# Side-chain substitutions in a minibinder against ribosomal protein bS6

The target was small ribosomal subunit protein bS6 from Nitrospirota: MNIYESMIILNAAISDEEADTAVTRIKDLITGQGGEVLKVDVWGRRKLSYEIKKQKKGLYVLLFYKAPASTIRKLEELFKVFDTVVKYIIFRLGRKQVQNLEKAEPATETPAEQKIQG

The starting design was a 77-residue minibinder: GSEPEFPHVVDIDDPEAKKLIRKLMIMMVALEDAEEISKELLDEFEKTIKDLMKIIGPNHPAVKYYYSKFLEFRAQQ

Modelled complex:
């Protein structure tokens, strides 16, 4: 079992509901392989546009998960057939990164957790 | 097909390097979707690759991949 971080760019035109469906299918694949989804961060259309001025807005999903290495090939196959997935990248996390993940505060990276702001 | 050998998985420990790679990925979508590739965006793409290279080195598969993409985009312009 390895720990991974994936950034997935979804088509900017899809609804939040379609994005949730896509994320759910990805999570189901991971758990179906015996893995575990550790964290889901949805990088809002607002935050990433701010970083890349004048870029088209997109929906960007950061997914942190634990899975067997064989899961990666299956995820890539899913991403290739999924019309909503424009691009993806998969990082393998080391122990130092895992420790930071467990202690990290999502204050600047998690606009989707709006209840905290209220 | 004949796509460059990009690793299925990227081994990167540095959080700044991961931030730069996320930025490159977003810019690549914009460059691929552009009707005309702007010089500003292409220059920023190259600069971001150079910043990444300073952190993880020129031989890292991610650096090689994005630099290859930069050359492809530049050749279209």
């Amino acid at each position: 079992m390895n720990i991974y971080e994936s950034m997935i760019i979804l088509n900017a035109a899809i609804s939040d509901e379609e994005a949730d469906t896509a994320v759910t299918r990805i999570k189901d694949l991971i758990t179906g392989q015996g893995g575990e989804v550790l964290k889901v961060d949805v990088w809002g259309r607002r935050k990433l546009s701010y970083e890349i001025k004048k870029q088209k807005k997109g929906l960007y999903v950061l997914l942190f998960y634990k899975a067997p290495a064989s899961t990666i090939r299956k995820l890539e196959e899913l991403f290739k057939v999924f019309d909503t997935v424009v691009k993806y990248i998969i990082f393998r996390l080391g122990r130092k990164q895992v420790q930071n993940l467990e202690k990290a505060e999502p204050a600047t990276e998690t606009p989707a957790e709006q209840k905290i702001q209220g | 097909g004949s796509e460059p050998e990009f690793p299925h998985v990227v081994d990167i420990d540095d959080p700044e390097a991961k931030k730069l790679i996320r930025k490159l990925m977003i810019m690549m979508v914009a460059l691929e979707d552009a009707e005309e590739i702007s010089k500003e965006l292409l220059d920023e793409f190259e600069k971001t690759i150079k910043d990444l290279m300073k952190i993880i080195g020129p031989n890292h598969p991610a650096v090689k991949y994005y630099y290859s993409k930069f050359l492809e985009f530049r050749a279209q312009q």

The site lay mainly on the target's β-sheet. A short binder strand paired through Val10 with the backbone of target Ile90 and Arg92, while the binder's first helix lay across target Met7, Ile9, Tyr60, Ile89 and Phe91. Around this hydrophobic patch, target Glu5, Lys87 and Arg92 formed salt bridges with the binder.

All structures and binding effects described here were computed, and would need confirming by experiment. Each candidate was made from the best design so far, the parent sequence, and compared with it.

## D11E and I26M

With D11E and I26M, predicted target binding was preserved. On the binder strand, Glu11 kept the aspartate's salt bridge to target Arg92 and added some packing against it. In the first helix, Met26 still touched target Met7 and Tyr60 but traded Ile52 for Trp43. Both substitutions conserved the original chemistry, and the parent sequence stayed.

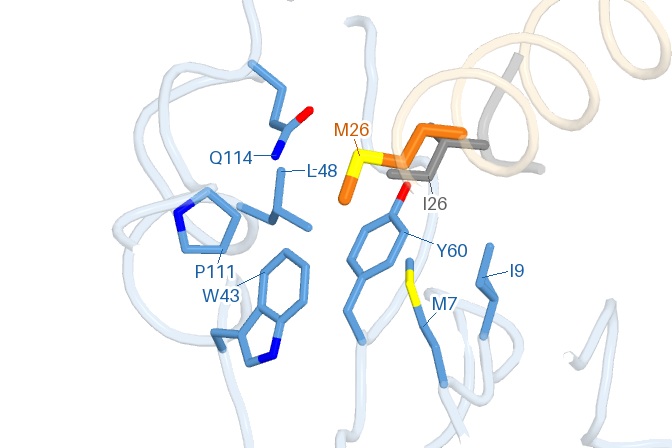
I26M near target Met7, Trp43 and Tyr60, with the old side chain gray, the new one orange and target residues blue. These views use one predicted model apiece and draw its polar contacts as dashes; the description keeps to bonds found in a majority of the models.

## D13L and I26D

The substitution set D13L and I26D underperformed the parent sequence in the prediction and was dropped. No reliable pose emerged, so the new contacts could not be read. Binder Ile26 had sat against target Met7, Ile52 and Tyr60, where burying a carboxylate would plausibly be costly. The loop substitution may also have contributed, as binder Asp13 had made a backbone hydrogen bond to target Gln97.

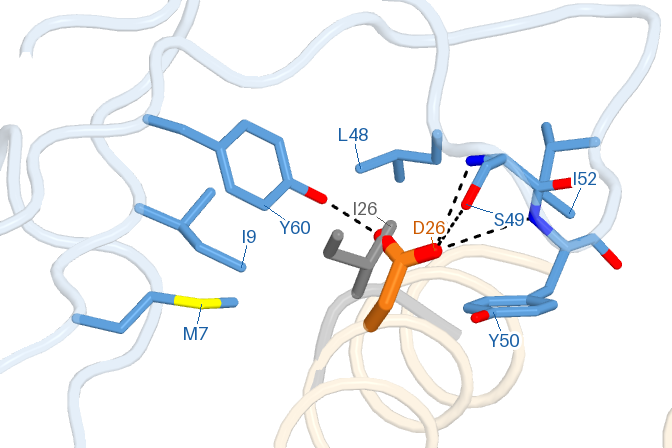
I26D with target Met7, Ile52 and Tyr60.

## I12M and I26M

According to the model, I12M with I26M likely enhanced binding, and both were carried forward. Just past the binder strand, Ile12 had hydrogen-bonded through its backbone to target Gln97. Met12 instead packed on target Phe91 and paired with the Arg92 backbone, while binder His8 left target Glu76 for Tyr88 and the Ile90 backbone. The strand pairing thus grew at both ends. Met26 kept the isoleucine's partners, making Met12 the likelier contributor, although it was not tested alone.

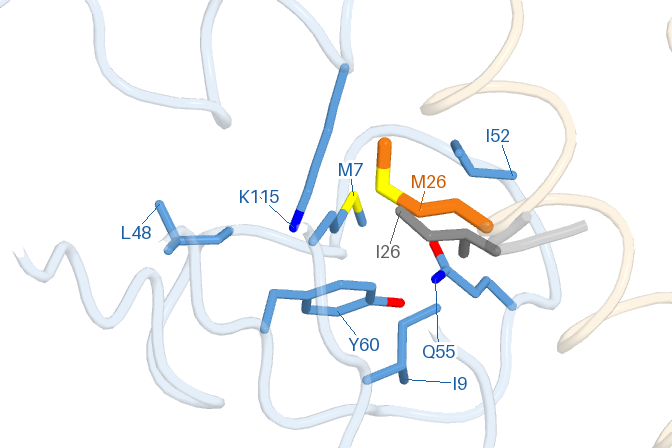
I26M with target Met7, Ile52 and Tyr60.

## K18L and I21T

In this binder, K18L and I21T reduced predicted binding and were not kept. Both lay in the first helix, over target Phe91. Leu18 reached target Leu93 and Gln97 but could not replace the lysine's salt bridge to Glu5. Thr21 still touched Phe91, with less hydrophobic surface than isoleucine. The pose shifted, and either change could have been responsible.

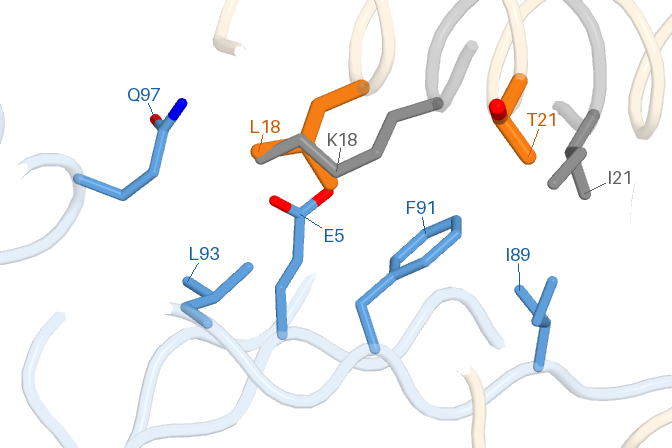
K18L and I21T with target Glu5, Phe91 and Leu93.

## V9Y and A30W

For the V9Y and A30W candidate, predicted binding was enhanced, and it became the parent sequence. On the binder strand, Val9 had touched target Ile72 and Ile90, and the tyrosine extended this to Tyr4 and Arg92. In the helix, Trp30 lay against target Lys56, whereas the alanine had touched Gln55. Binder Met12 also gained a backbone hydrogen bond to target Gly94. The larger rings may have covered more surface, but their contributions could not be separated.

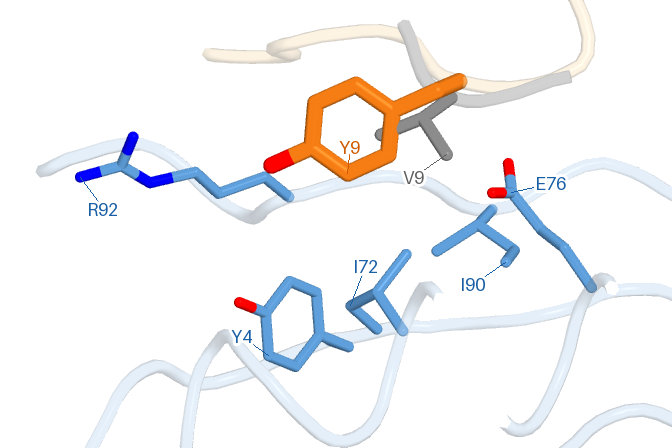
V9Y with target Tyr4, Ile72, Ile90 and Arg92.

## Y9M and R22Q

The Y9M and R22Q pair roughly matched the parent sequence in computed binding and was not adopted. Binder Met9 held target Ile72 and Ile90 but lost Tyr4 and Arg92. In the helix, Gln22 replaced the arginine's salt bridge to target Glu5 with a hydrogen bond and still packed on Met7 and Phe91. Neither the ring nor this charge appeared essential, perhaps because binder Lys18 remained available to Glu5.

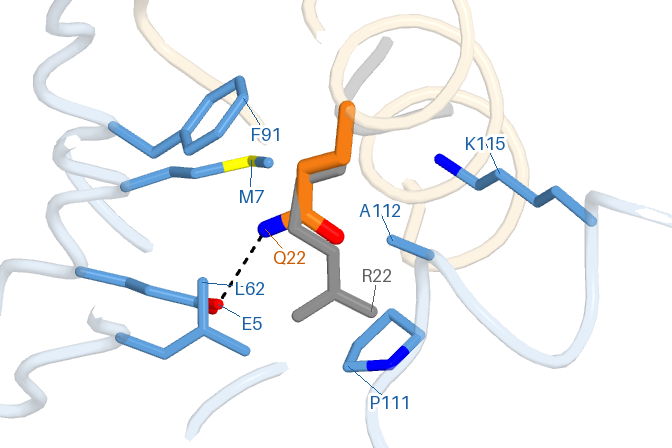
R22Q with target Glu5, Met7, Leu62 and Phe91.

## V10M and E32H

The model indicated that V10M with E32H likely diminished binding greatly, and the pair was discarded. Binder Val10 had anchored the strand pairing and packed on target Ile89 and Phe91. In a different pose, Met10 lay by target Phe64, Asn100, Leu101 and Ala104. His32 touched target Ile89 in place of the glutamate's salt bridge to Lys87. Losing a β-branched residue, which suits a strand, together with a charge pair may have undone the original arrangement.

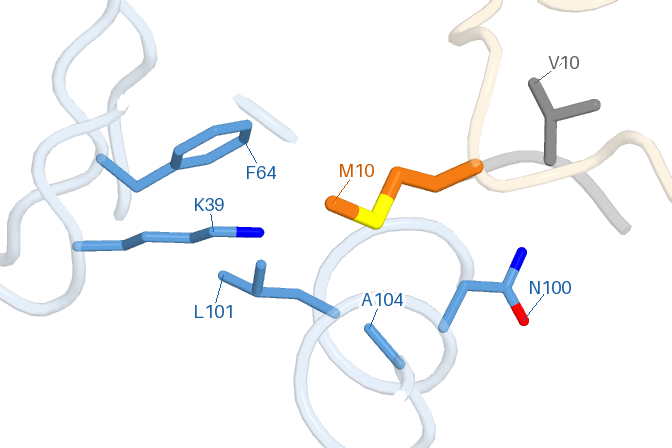
V10M with target Phe64, Asn100, Leu101 and Ala104, the old binder laid onto the new pose.

## F6L and Y9F

Here F6L and Y9F lowered predicted binding, so the parent sequence stayed. The binder again took a different pose. In its N-terminal loop, Leu6 only grazed target Leu62, whereas the phenylalanine had packed on Ile89. Binder Phe9 left the tyrosine's site by target Ile72 and Ile90 for Phe91, Leu93 and Gln97. The contacts did not explain why such mild substitutions moved the binder.

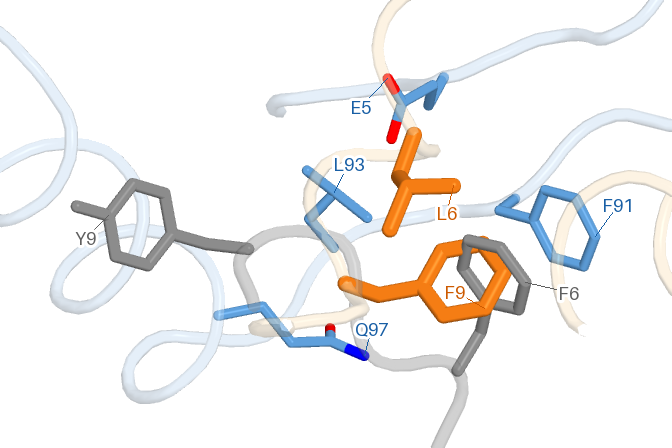
Y9F and F6L with target Phe91, Leu93 and Gln97, the old binder laid onto the new pose.

## K18L and K23L

With K18L and K23L, predicted binding was diminished, and neither was kept. Binder Leu18 still packed on target Glu5 and Phe91, but the lysine's salt bridge to Glu5 and hydrogen bond to Gln97 were gone. Binder position 23 made no steady target contact as either residue. This pointed to the lost charge at position 18, though an indirect effect of Leu23 remained possible.

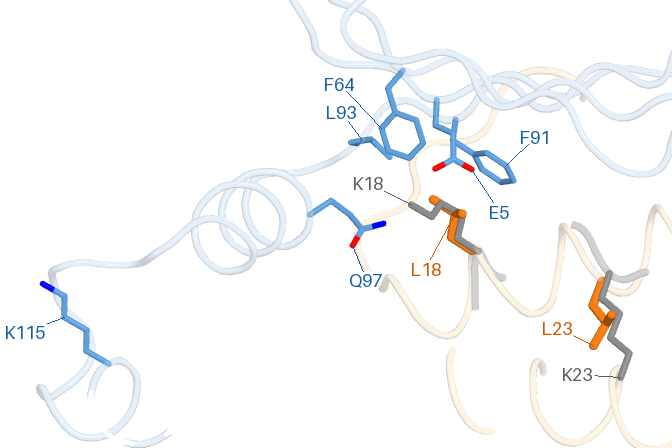
K18L and K23L with target Glu5, Phe91 and Gln97.

## Y9N and W30E

The set Y9N and W30E fell below the parent sequence in the prediction and was set aside. Binder Asn9 made only glancing contact with target Ile72, Glu76 and Ile90, and Glu30 found no steady partner where the tryptophan had lain on target Lys56. A short polar amide was probably a poor cover for the isoleucines, although packing was lost at both positions.

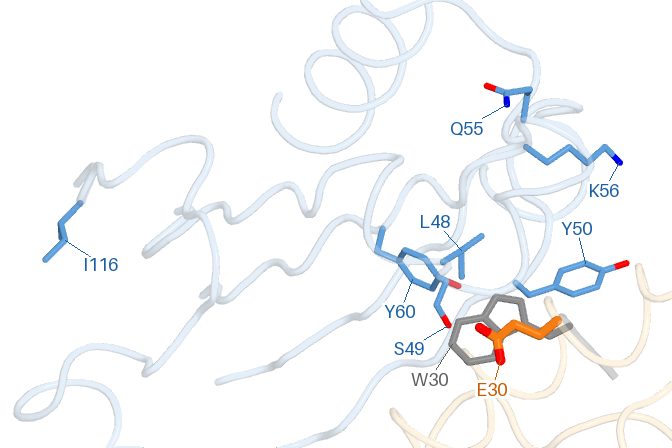
W30E with target Leu48, Gln55 and Lys56.

## I21V and D33L

From the model, I21V with D33L likely weakened binding severely, and the candidate was dropped. It gave no dependable pose. In the parent's first helix, Ile21 had packed on target Phe91 and Asp33 had formed a salt bridge with target Lys56. Valine shortens the reach and favors helices less, while leucine removes the charge, but which mattered more was unresolved.

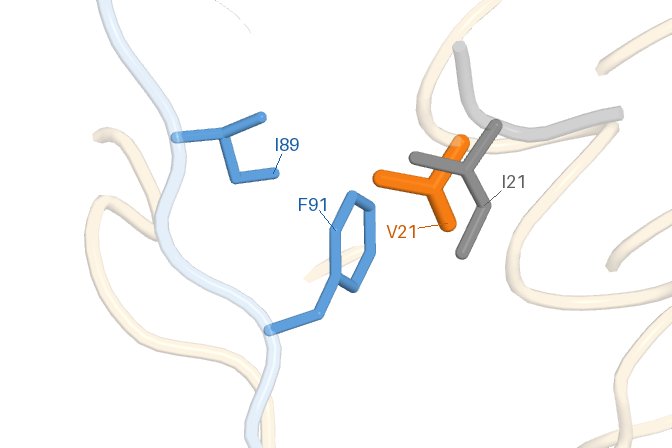
I21V with target Ile89 and Phe91.

## D13S and K18R

In this binder, D13S and K18R boosted predicted binding, and both entered the parent sequence. In the loop, Ser13 hydrogen-bonded to the backbone of target Gly94, which the aspartate had only touched. Arg18 kept the salt bridge to target Glu5 and the packing on Phe91, exchanging Gln97 for Leu93. Arginine plausibly suited a spot where an acid borders hydrophobic residues, though the serine may share the credit. The gain came despite binder Met12 losing its hydrogen bonds to target Gly94 and Gln97.

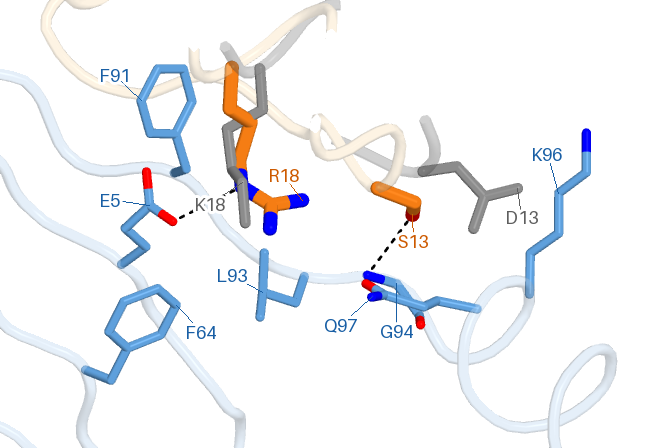
K18R and D13S with target Glu5, Phe91, Leu93 and Gly94.

## R18Y

For R18Y alone, predicted binding was sharply diminished, and the arginine stayed. Binder Tyr18 packed on target Glu5, Phe91, Leu93 and Gln97, but offered Glu5 only a neutral hydrogen bond. The pose shifted, with binder Arg22 losing target Met7 and binder Val29 losing target Ile9 and Lys87. Extra packing apparently could not substitute for a flexible, positively charged side chain.

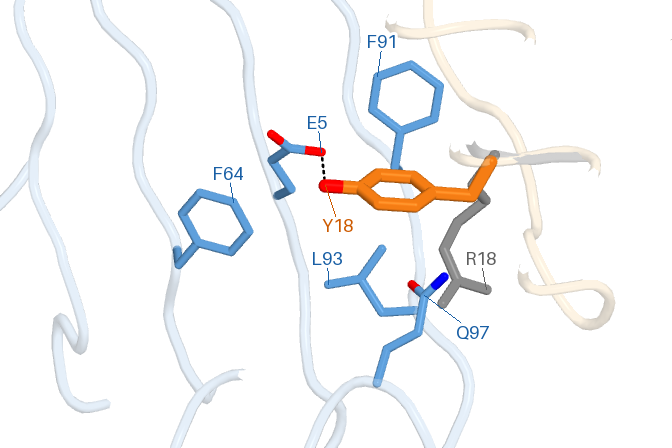
R18Y with target Glu5, Phe91, Leu93 and Gln97, the old binder laid onto the new pose.

## F6Y and M12I

The set F6Y and M12I underperformed the parent sequence in computed binding and was not retained. Binder Tyr6 exchanged packing on target Ile89 for a hydrogen bond to the Tyr88 backbone. Binder Ile12 only brushed target Phe91, Arg92 and Leu93, without the methionine's packing or backbone pairing. This fitted the earlier suggestion that an unbranched side chain sat better here, although Tyr6 confounded the comparison.

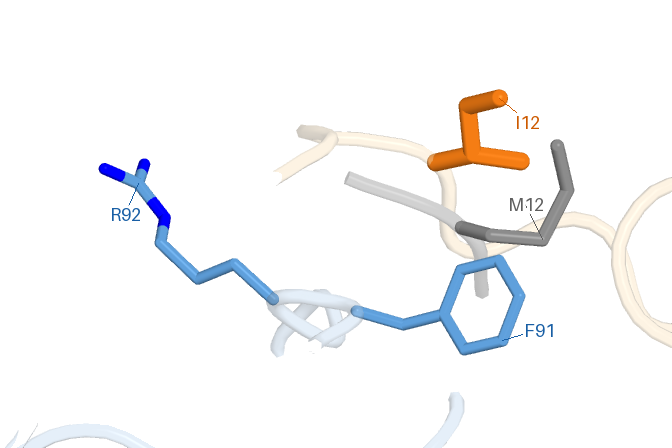
M12I with target Phe91 and Arg92.

## R18Q and R22K

The model suggested that R18Q with R22K greatly diminished binding, and both arginines were retained. Binder Gln18 touched target Phe91 and hydrogen-bonded to Gln97 but no longer engaged Glu5. Binder Lys22 preserved its own salt bridge to Glu5, yet the pose shifted and binder Met12 came off Phe91. A charge at position 22 seemingly could not stand in for one at 18.

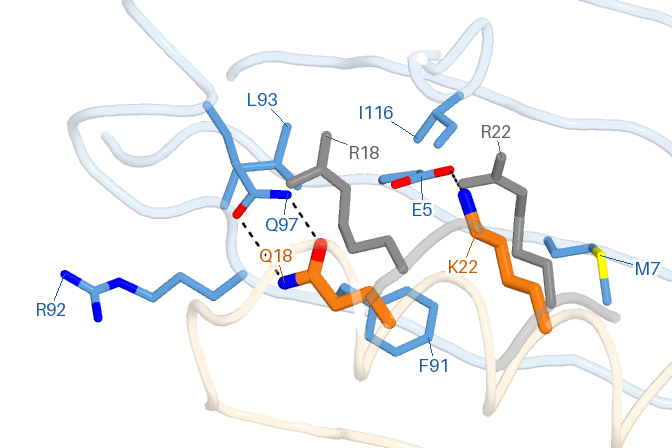
R22K and R18Q with target Glu5, Met7, Phe91 and Gln97.

## Y9V and W30E

Here Y9V and W30E left predicted binding about the same, and the parent sequence stood. Binder Val9 kept target Ile72 and Ile90, losing Arg92. Glu30 barely reached target Gln55 and Lys57, whereas the tryptophan in this parent had rested on Leu48. Both rings were therefore dispensable in this background. That hinted that Asn9 had caused the earlier loss with W30E, though the parents differed.

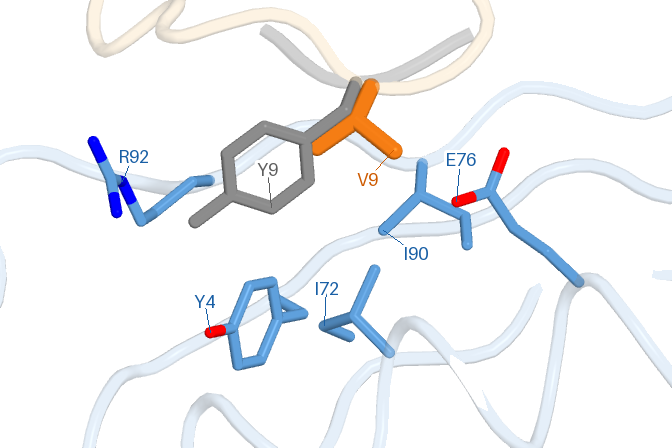
Y9V with target Tyr4, Ile72, Ile90 and Arg92.

## F6E

With F6E, predicted target binding was enhanced, and the substitution was kept. Binder Phe6 had packed on target Ile89, whereas the glutamate formed a salt bridge with Lys87. Binder His8 lost its hydrogen bond to the target Tyr88 backbone. As the only substitution, Glu6 accounted for the gain, probably because a charge pair served this loop better than the ring's hydrophobic contact.

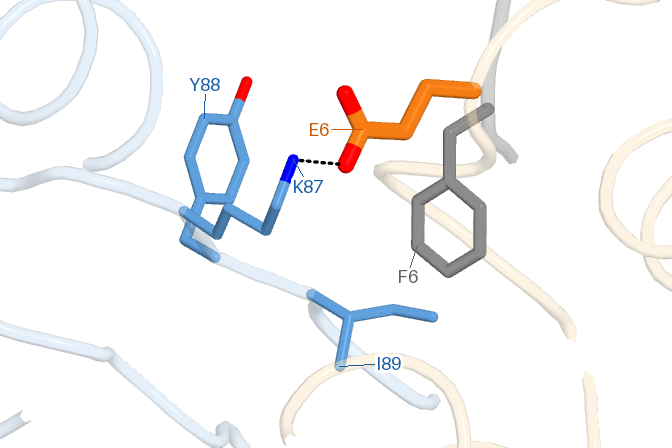
F6E with target Lys87, Tyr88 and Ile89.

## What the target wants from a binder

The best design carried F6E, V9Y, I12M, D13S, K18R, I26M and A30W. It was predicted to bind far better than the start, with a confidently modelled interface.

Its sequence was: GSEPEEPHYVDMSDPEARKLIRKLMMMMVWLEDAEEISKELLDEFEKTIKDLMKIIGPNHPAVKYYYSKFLEFRAQQ

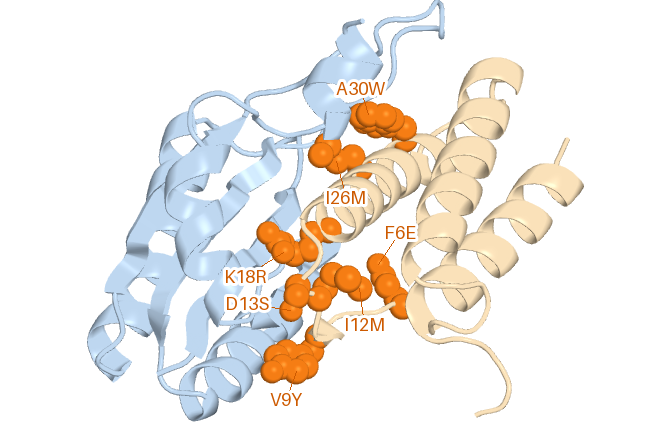
The final complex, with the target pale blue, the binder pale orange and side chains that differ from the start as orange spheres.

The predictions favored a binder strand paired with target Ile90 and Arg92 through His8, Val10 and Met12, with a hydrophobic side chain at position 9 covering target Ile72 and Ile90. Valine or methionine could serve there in place of tyrosine. In the helix, hydrophobic residues at 21, 25, 26 and 29 covered the patch formed by target Met7, Ile9, Tyr60, Ile89 and Phe91. Trp30 appeared optional.

At the rim, they favored complementary charges: arginine or lysine at binder position 18 for target Glu5, glutamates at 6 and 32 for Lys87, and an acid at 11 for Arg92. Binder position 22 tolerated glutamine.

The clearest thing to avoid was a neutral residue at 18, since every candidate with one fared worse. On the weaker evidence of paired substitutions, the predictions also disfavored short polar residues at 9 or 26, shrinking Ile21, replacing Val10 or Met12, and removing the acids at 32 and 33.